User: The target is an archaeal 2-amino-3,7-dideoxy-D-threo-hept-6-ulosonate synthase: MAKSDLLNKIINPKTGRTLIVPMDHGIGMGPIKGLENMTDTIDKMAKGGANAVLFHKGIAKHCMKGRKDVAMIIHLSASTSVSVDPNAKVLICTPEEAKALGATAVSVHINIGSLTEQQQLKDLGWVSGECERLGLPLLAMMYVRGPNIKDPKEHVALAARTAFEAGADIIKVSYTGSIESFKKVTGGVDVPVVIAGGDKVSERESLQLVKDALAAGAAGVCMGRNAFQSDNPTKTVRAVAKIIHENASVEEALQ

The starting design is a 64-residue minibinder: VNIEYKSDDPGARAAFRRRVNVIDRLEAEIKELKESGGDPAKIEYLELLAKQSIQNLKRENEEW

In silico complex, binder last:
Amino acid sequence: MAKSDLLNKIINPKTGRTLIVPMDHGIGMGPIKGLENMTDTIDKMAKGGANAVLFHKGIAKHCMKGRKDVAMIIHLSASTSVSVDPNAKVLICTPEEAKALGATAVSVHINIGSLTEQQQLKDLGWVSGECERLGLPLLAMMYVRGPNIKDPKEHVALAARTAFEAGADIIKVSYTGSIESFKKVTGGVDVPVVIAGGDKVSERESLQLVKDALAAGAAGVCMGRNAFQSDNPTKTVRAVAKIIHENASVEEALQ
Amino acid sequence: VNIEYKSDDPGARAAFRRRVNVIDRLEAEIKELKESGGDPAKIEYLELLAKQSIQNLKRENEEW
């Protein structure tokens, strides 16, 4: 299957947009609320209309159950909450292994500004090369995190541009707090950009953040805890999907 | 460190407490090395680890 066909399973070719639900929290945090039964939660995300779900290879192997109604992104990076340096992400899966497990795409987490940034950039370059060889889309999850970072938002555009120059096909970054500032992020790259979910906020505020991201030129969102920890996860995902793919107003989405 | 985690999710609270414990251990090690005249470069490195871990705790209350 060509890389463009795989990308179209994630980025809706009619809208140019996507709703991704990252569910990779268990490797670092253990089974948090909403992620205790991954098979059940994947089903809820698919029924709500998520374009893709994202998790590590163990979940892919045991919990996808052969379903094809949602794209699977296998996350390659890990650290745990007991590490002395949780920003020091390492690879625990290869793109080739992920492809053999049926991944539509792979993802990596890079902490720009971290004490191990050099090693993480080396990993990004290697994964990008393997993804090109294998015809596999690459989602780069770029964060700004390190002891000498005073204002992470100041460097989000740099993080996105770094991923673009490294060969990422989709870039996930944090929101910068305004449409004007985030346009500088999306304007600096020629591939789809999705925003990471923000603070735990009301459903209305969460939907407004989705609207603002789209207005700023994002192709969609990566919504994790606000999706799978909501009172009705399938309904929440459906509301976000209406905004992303149907241009619903916040009020229409809340119905 | 004295940061209260907002979430009522037991798994997330356990992970947050693990981060607090790591920071407390780093701060104790830093204190011990300073009192014993330990290597300044090692002290500086551990201080950077503690600083970024505290930043991550604050961020964890603000994102997910």

Where does it sit?

Model: Its first helix lies against target Met29 and the loop from Ser81 to Pro86. Its second meets target Asp85, Asn87, Leu115, Arg145 and Pro147. All structures and binding effects here are inferred by computation, not observed.

User: The first step is A12E. What does that swap do?

Model: Binder Ala12, in the first helix, only grazes target Met29 and Ile32. The swap is predicted to be tolerated, with no gain, so the start remains the working design. Glu12 rests on both residues, forms a salt bridge with target Arg225 and hydrogen-bonds to target Gln229. Binder Asp9 loses its own bond to Gln229, perhaps offsetting the benefit.

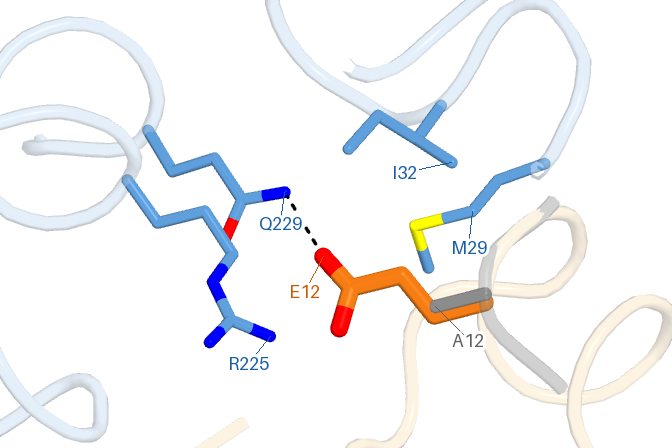
A12E beside target Met29, Ile32, Arg225 and Gln229, with the old side chain gray, the new one orange and target residues blue. Only one of the repeated predictions is pictured each time, with dashes for its possible hydrogen bonds; the text goes by what most predictions agree on, which may be fewer bonds.

User: What about R19I with S53L?

Model: In the binder's first helix, Arg19 hydrogen-bonds to the backbone of target Ser81 and Ser83 and leans on Pro86. Ser53, in the second, skims target Val84 and Pro86. The pair is predicted to be severely damaging and is dropped. No reliable pose emerges. Isoleucine cannot make arginine's hydrogen bonds, a plausible cause, but neither swap is isolated.

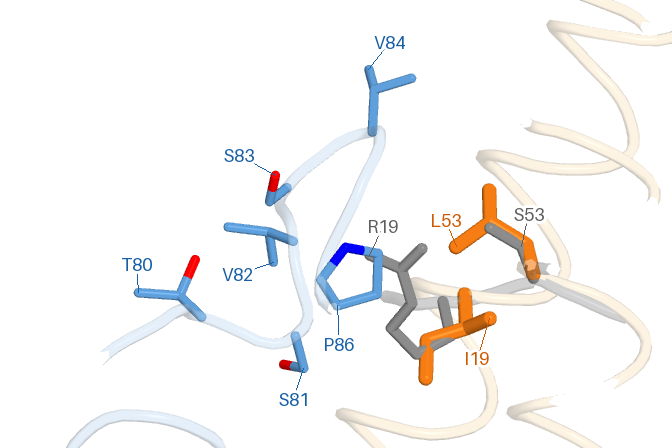
R19I and S53L beside target Thr80 through Val84 and Pro86.

User: And L48I?

Model: Binder Leu48, in the second helix, nestles against target Leu115 and Pro147. The modelled interaction gets weaker, so leucine stays. Ile48 keeps both partners, but binder Leu49, Lys51 and Gln52 lose packing against target Leu115, Pro147 and Asn87, respectively. Branching nearer the backbone may unsettle these neighbours.

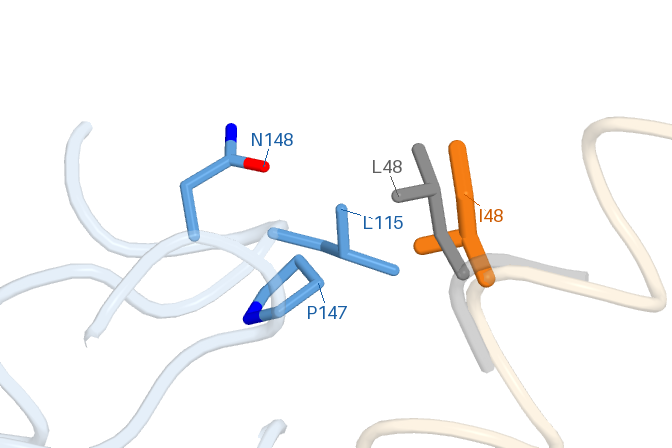
L48I beside target Leu115, Pro147 and Asn148.

User: How does W64A fare?

Model: Trp64, at the binder's tip, lies against target Arg225. This swap is predicted to strengthen binding and enters the working design. Ala64 only brushes target Lys200 and Arg225. Binder Gln55 gains a hydrogen bond to target Gly146's backbone, although binder Asp9 loses its bond to target Gln229 and binder Glu62 approaches the like-charged target Asp199. Removing the bulky ring may let the second helix settle better.

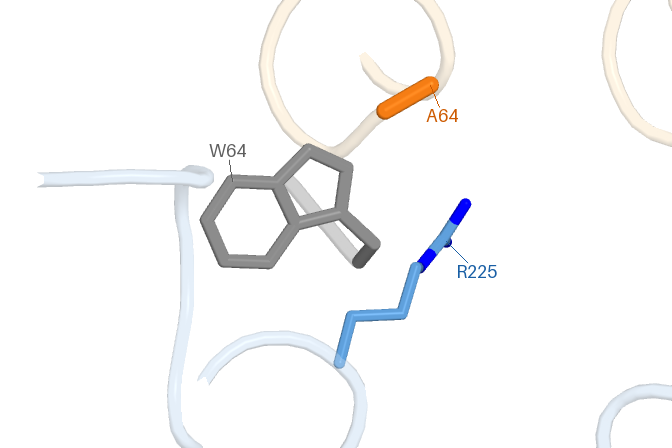
W64A near target Arg225, with the old binder laid onto the new pose.

User: What follows from L48A plus L49M?

Model: Both binder leucines contact target Leu115, with Leu48 also meeting target Pro147 and Leu49 target Asp85. The variant is far inferior by the score and is set aside. It has no dependable placement. Alanine probably leaves a hydrophobic patch uncovered, though methionine could contribute too.

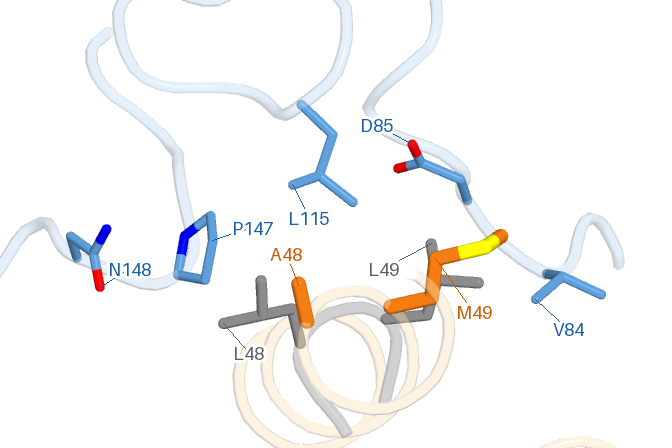
L48A and L49M beside target Val84, Asp85, Leu115, Pro147 and Asn148.

User: And A15V?

Model: Binder Ala15, in the first helix, sits against target Met29. Valine is predicted to weaken binding, so alanine remains. Val15 still meets Met29, and binder Arg19 gains bonds to the backbone of target Ser81 and Ser83, but binder Asp9 loses its packing against target Ile32. The extra bulk may shift the helix.

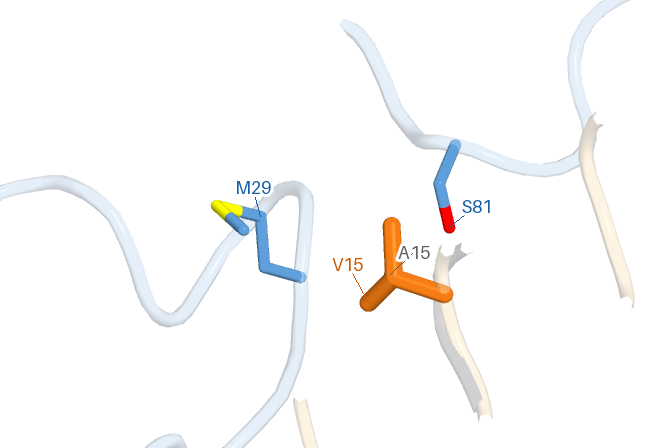
A15V beside target Met29 and Ser81.

User: What about E63D with A64W?

Model: Binder Glu63, ending the second helix, lightly touches target Gly198, Asp199, Lys200 and Arg225; binder Ala64 skims the latter two. The pair is inferior by the score and is not kept. Asp63 only grazes target Asp199, while Trp64 lies on target Met29 and Arg225. Binder Asp9 regains its bond to target Gln229, but binder Gln55 loses its bond to target Gly146, and binder Arg59 moves from target Arg145 to Pro152. This fits tryptophan being unfavorable here, though Asp63 may share the blame.

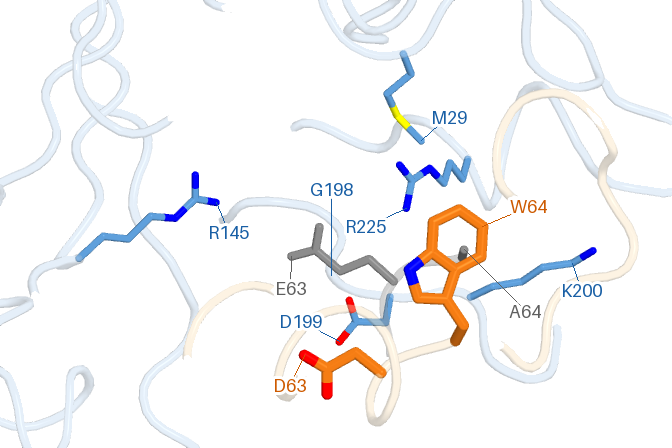
E63D and A64W beside target Met29, Arg145, Gly198, Asp199, Lys200 and Arg225.

User: And D9I with E62Q?

Model: Binder Asp9, in a loop, contacts target Lys33 and hydrogen-bonds to its backbone. Binder Glu62 sits near target Asp199 and shares a backbone hydrogen bond with target Lys200. The modelled interaction gets much weaker, and both swaps are discarded. Without a trustworthy pose, loss of Asp9's polar anchor is only a possible explanation.

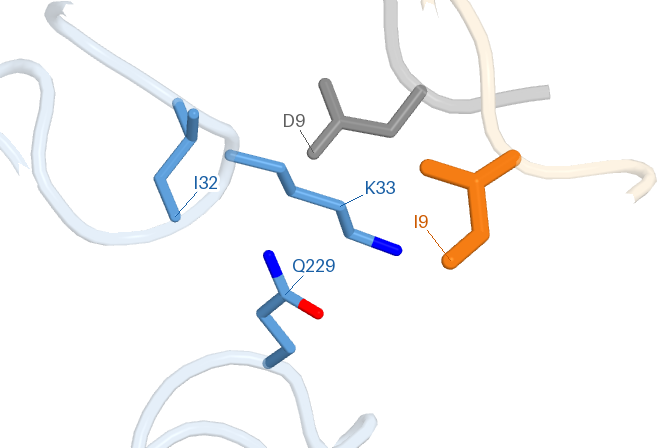
D9I beside target Ile32, Lys33 and Gln229.

User: What does N56E do?

Model: Binder Asn56, in the second helix, touches target Pro86 and hydrogen-bonds to target Asn87. The swap is level by the score, leaving the working design unchanged. Glu56 contacts both and forms a salt bridge with target Arg145, but binder Gln55 loses its bond to target Gly146. The gain and losses may cancel.

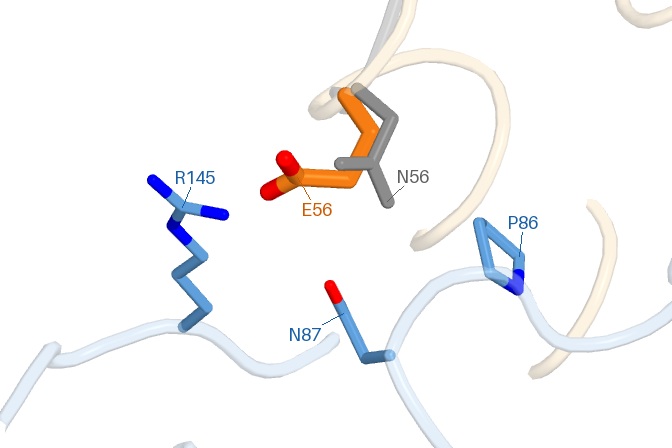
N56E beside target Pro86, Asn87 and Arg145.

User: And E62A?

Model: Binder Glu62, late in the second helix, holds its negative charge near target Asp199. Alanine is predicted to be tolerated, without advantage, and is not adopted. The backbone bond to target Lys200 survives and the charge clash disappears, suggesting that this side chain matters little.

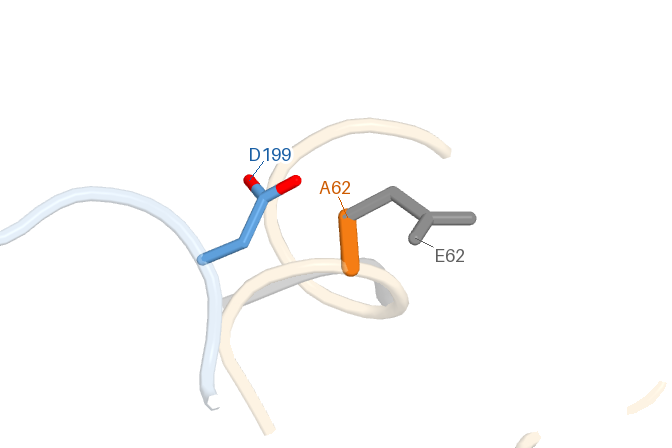
E62A beside target Asp199.

User: The next step pairs A12V with L49Y. What happens?

Model: Binder Ala12 sits at the edge of target Met29 and Ile32, while binder Leu49 rests on target Asp85 and Leu115. Together the swaps are predicted to weaken binding greatly, so neither stays. No convincing complex is modelled. Tyrosine may be too large for its niche, but valine's effect cannot be separated.

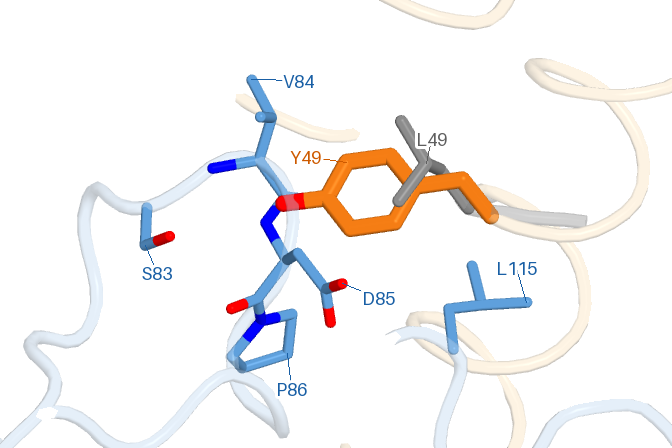
L49Y near target Ser83 through Pro86 and Leu115, with the variant laid onto the earlier design's pose.

User: And L49Y with R18N?

Model: Alongside that same leucine, this replaces first-helix Arg18, which hydrogen-bonds to target Ser81 and the Met29 backbone and lies against target Val82. The combination is predicted to be highly damaging and is dropped. Its placement is uncertain. Asparagine is probably too short to span those partners. Tyrosine is again a suspect, though it never appears alone.

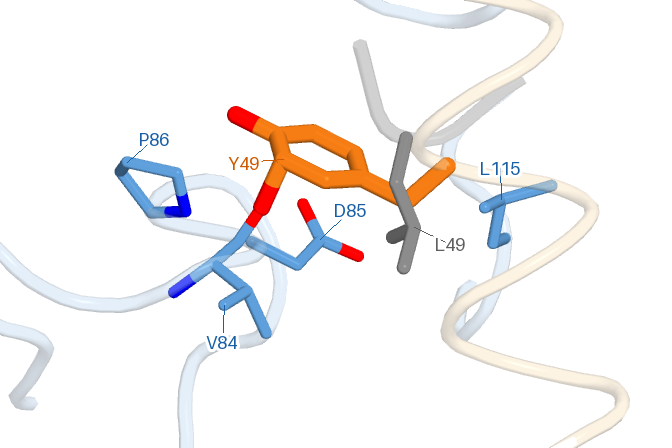
L49Y beside target Val84, Asp85, Pro86 and Leu115.

User: What about Q55V?

Model: Binder Gln55, in the second helix, hydrogen-bonds to target Gly146's backbone. Valine is far inferior by the score, so glutamine stays. There is no reliable pose to inspect, but valine lacks the amide for that bond and suits helices less well; either could matter.

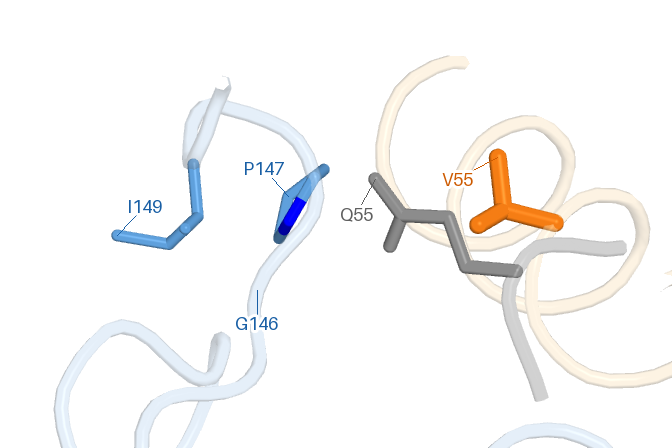
Q55V beside target Gly146, Pro147 and Ile149.

User: And G11P?

Model: Binder Gly11, early in the first helix, makes faint contact with target Met29, Pro31 and Ile32. The modelled interaction stays about the same, and glycine is retained. Pro11 settles against target Pro31 and Ile32, while binder Arg18 loses its bond to target Met29, possibly an even trade.

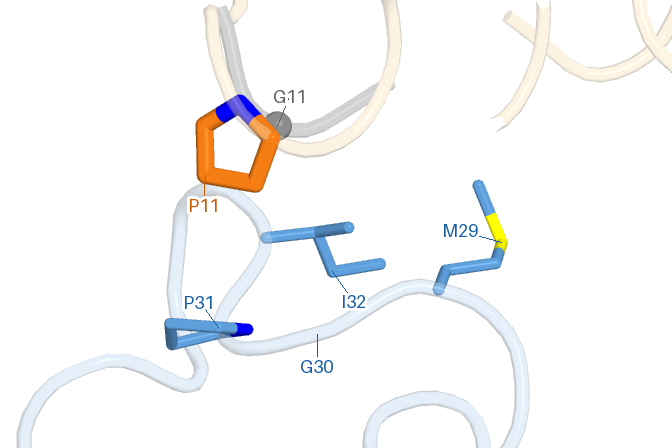
G11P beside target Met29, Gly30, Pro31 and Ile32.

User: How about L26P with K51G?

Model: Binder Leu26, in the first helix, scarcely reaches target Val84. Lys51, in the second, rests on target Pro147 and bonds to its backbone. The pair is predicted to weaken binding sharply and is rejected. No credible pose results. Proline and glycine can both destabilize helices, so the fold may suffer along with Lys51's contacts.

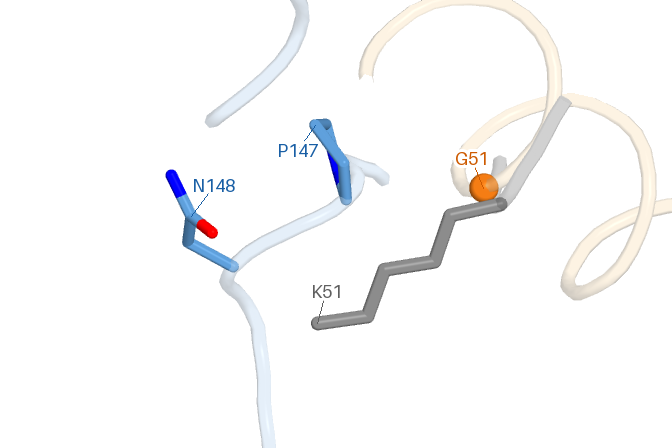
K51G near target Pro147 and Asn148, with the variant laid onto the earlier design's pose.

User: And A12E with Q52S?

Model: Binder Ala12 grazes target Met29 and Ile32. Gln52, in the second helix, hydrogen-bonds to target Asp85 and Asn87 and contacts target Leu115 and Pro147. The pair is predicted to be advantageous and joins the working design. Glu12 meets target Ile32, Arg225 and Gln229 through packing, a salt bridge and a hydrogen bond, respectively; Ser52 makes only faint contact. Binder Arg19 gains bonds to the backbone of target Ser81 and Ser83. Against that, binder Val22 loses packing with target Val84, binder Asn56 loses its bond to target Asn87, and binder Asp9 nears the like-charged target Glu36.

A12E alone makes little difference with Trp64 present, so Ser52 or Ala64 may let it pay off, but neither new swap can be credited separately.

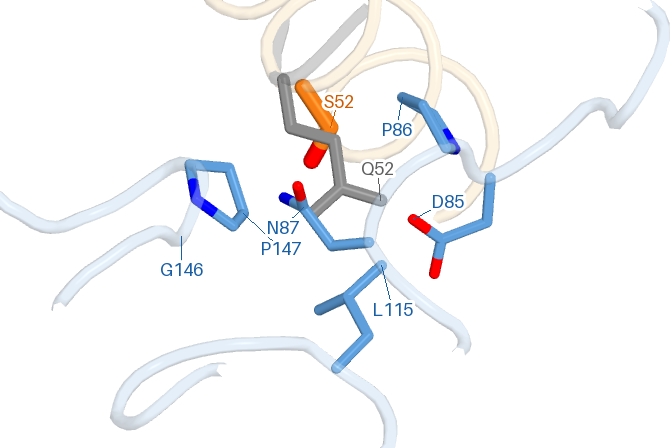
Q52S beside target Asp85, Pro86, Asn87, Leu115, Gly146 and Pro147.

User: Which design is best overall?

Model: The one carrying A12E, Q52S and W64A is far superior to the start by the score, with a confidently predicted interface: VNIEYKSDDPGERAAFRRRVNVIDRLEAEIKELKESGGDPAKIEYLELLAKSSIQNLKRENEEA

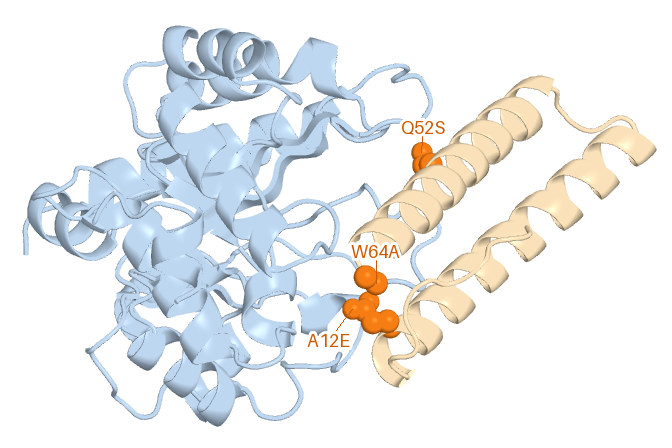
The final complex, target pale blue and binder pale orange, with side chains that differ from the start as orange spheres.

User: What does this target want from a binder?

Model: The predictions favor long polar side chains reaching exposed target backbone: binder Arg18, Arg19, Lys51 and especially Gln55, the only one of these swapped alone. They favor leucines at binder positions 48 and 49 against target Leu115, a small Ala15 against target Met29, and a small residue at binder position 64. The best model also has binder Asp9 bonded to target Lys33, a compact binder Ser52, and binder Glu12, Glu60 and Glu63 paired with target Arg225. Binder positions 11, 56 and 62 show some latitude.

They disfavor branching near the backbone at binder positions 15, 48 and 55, and tryptophan at 64. On the less certain evidence of paired swaps, they also disfavor tyrosine at 49, losing the polar anchors, and proline or glycine within the body of a helix.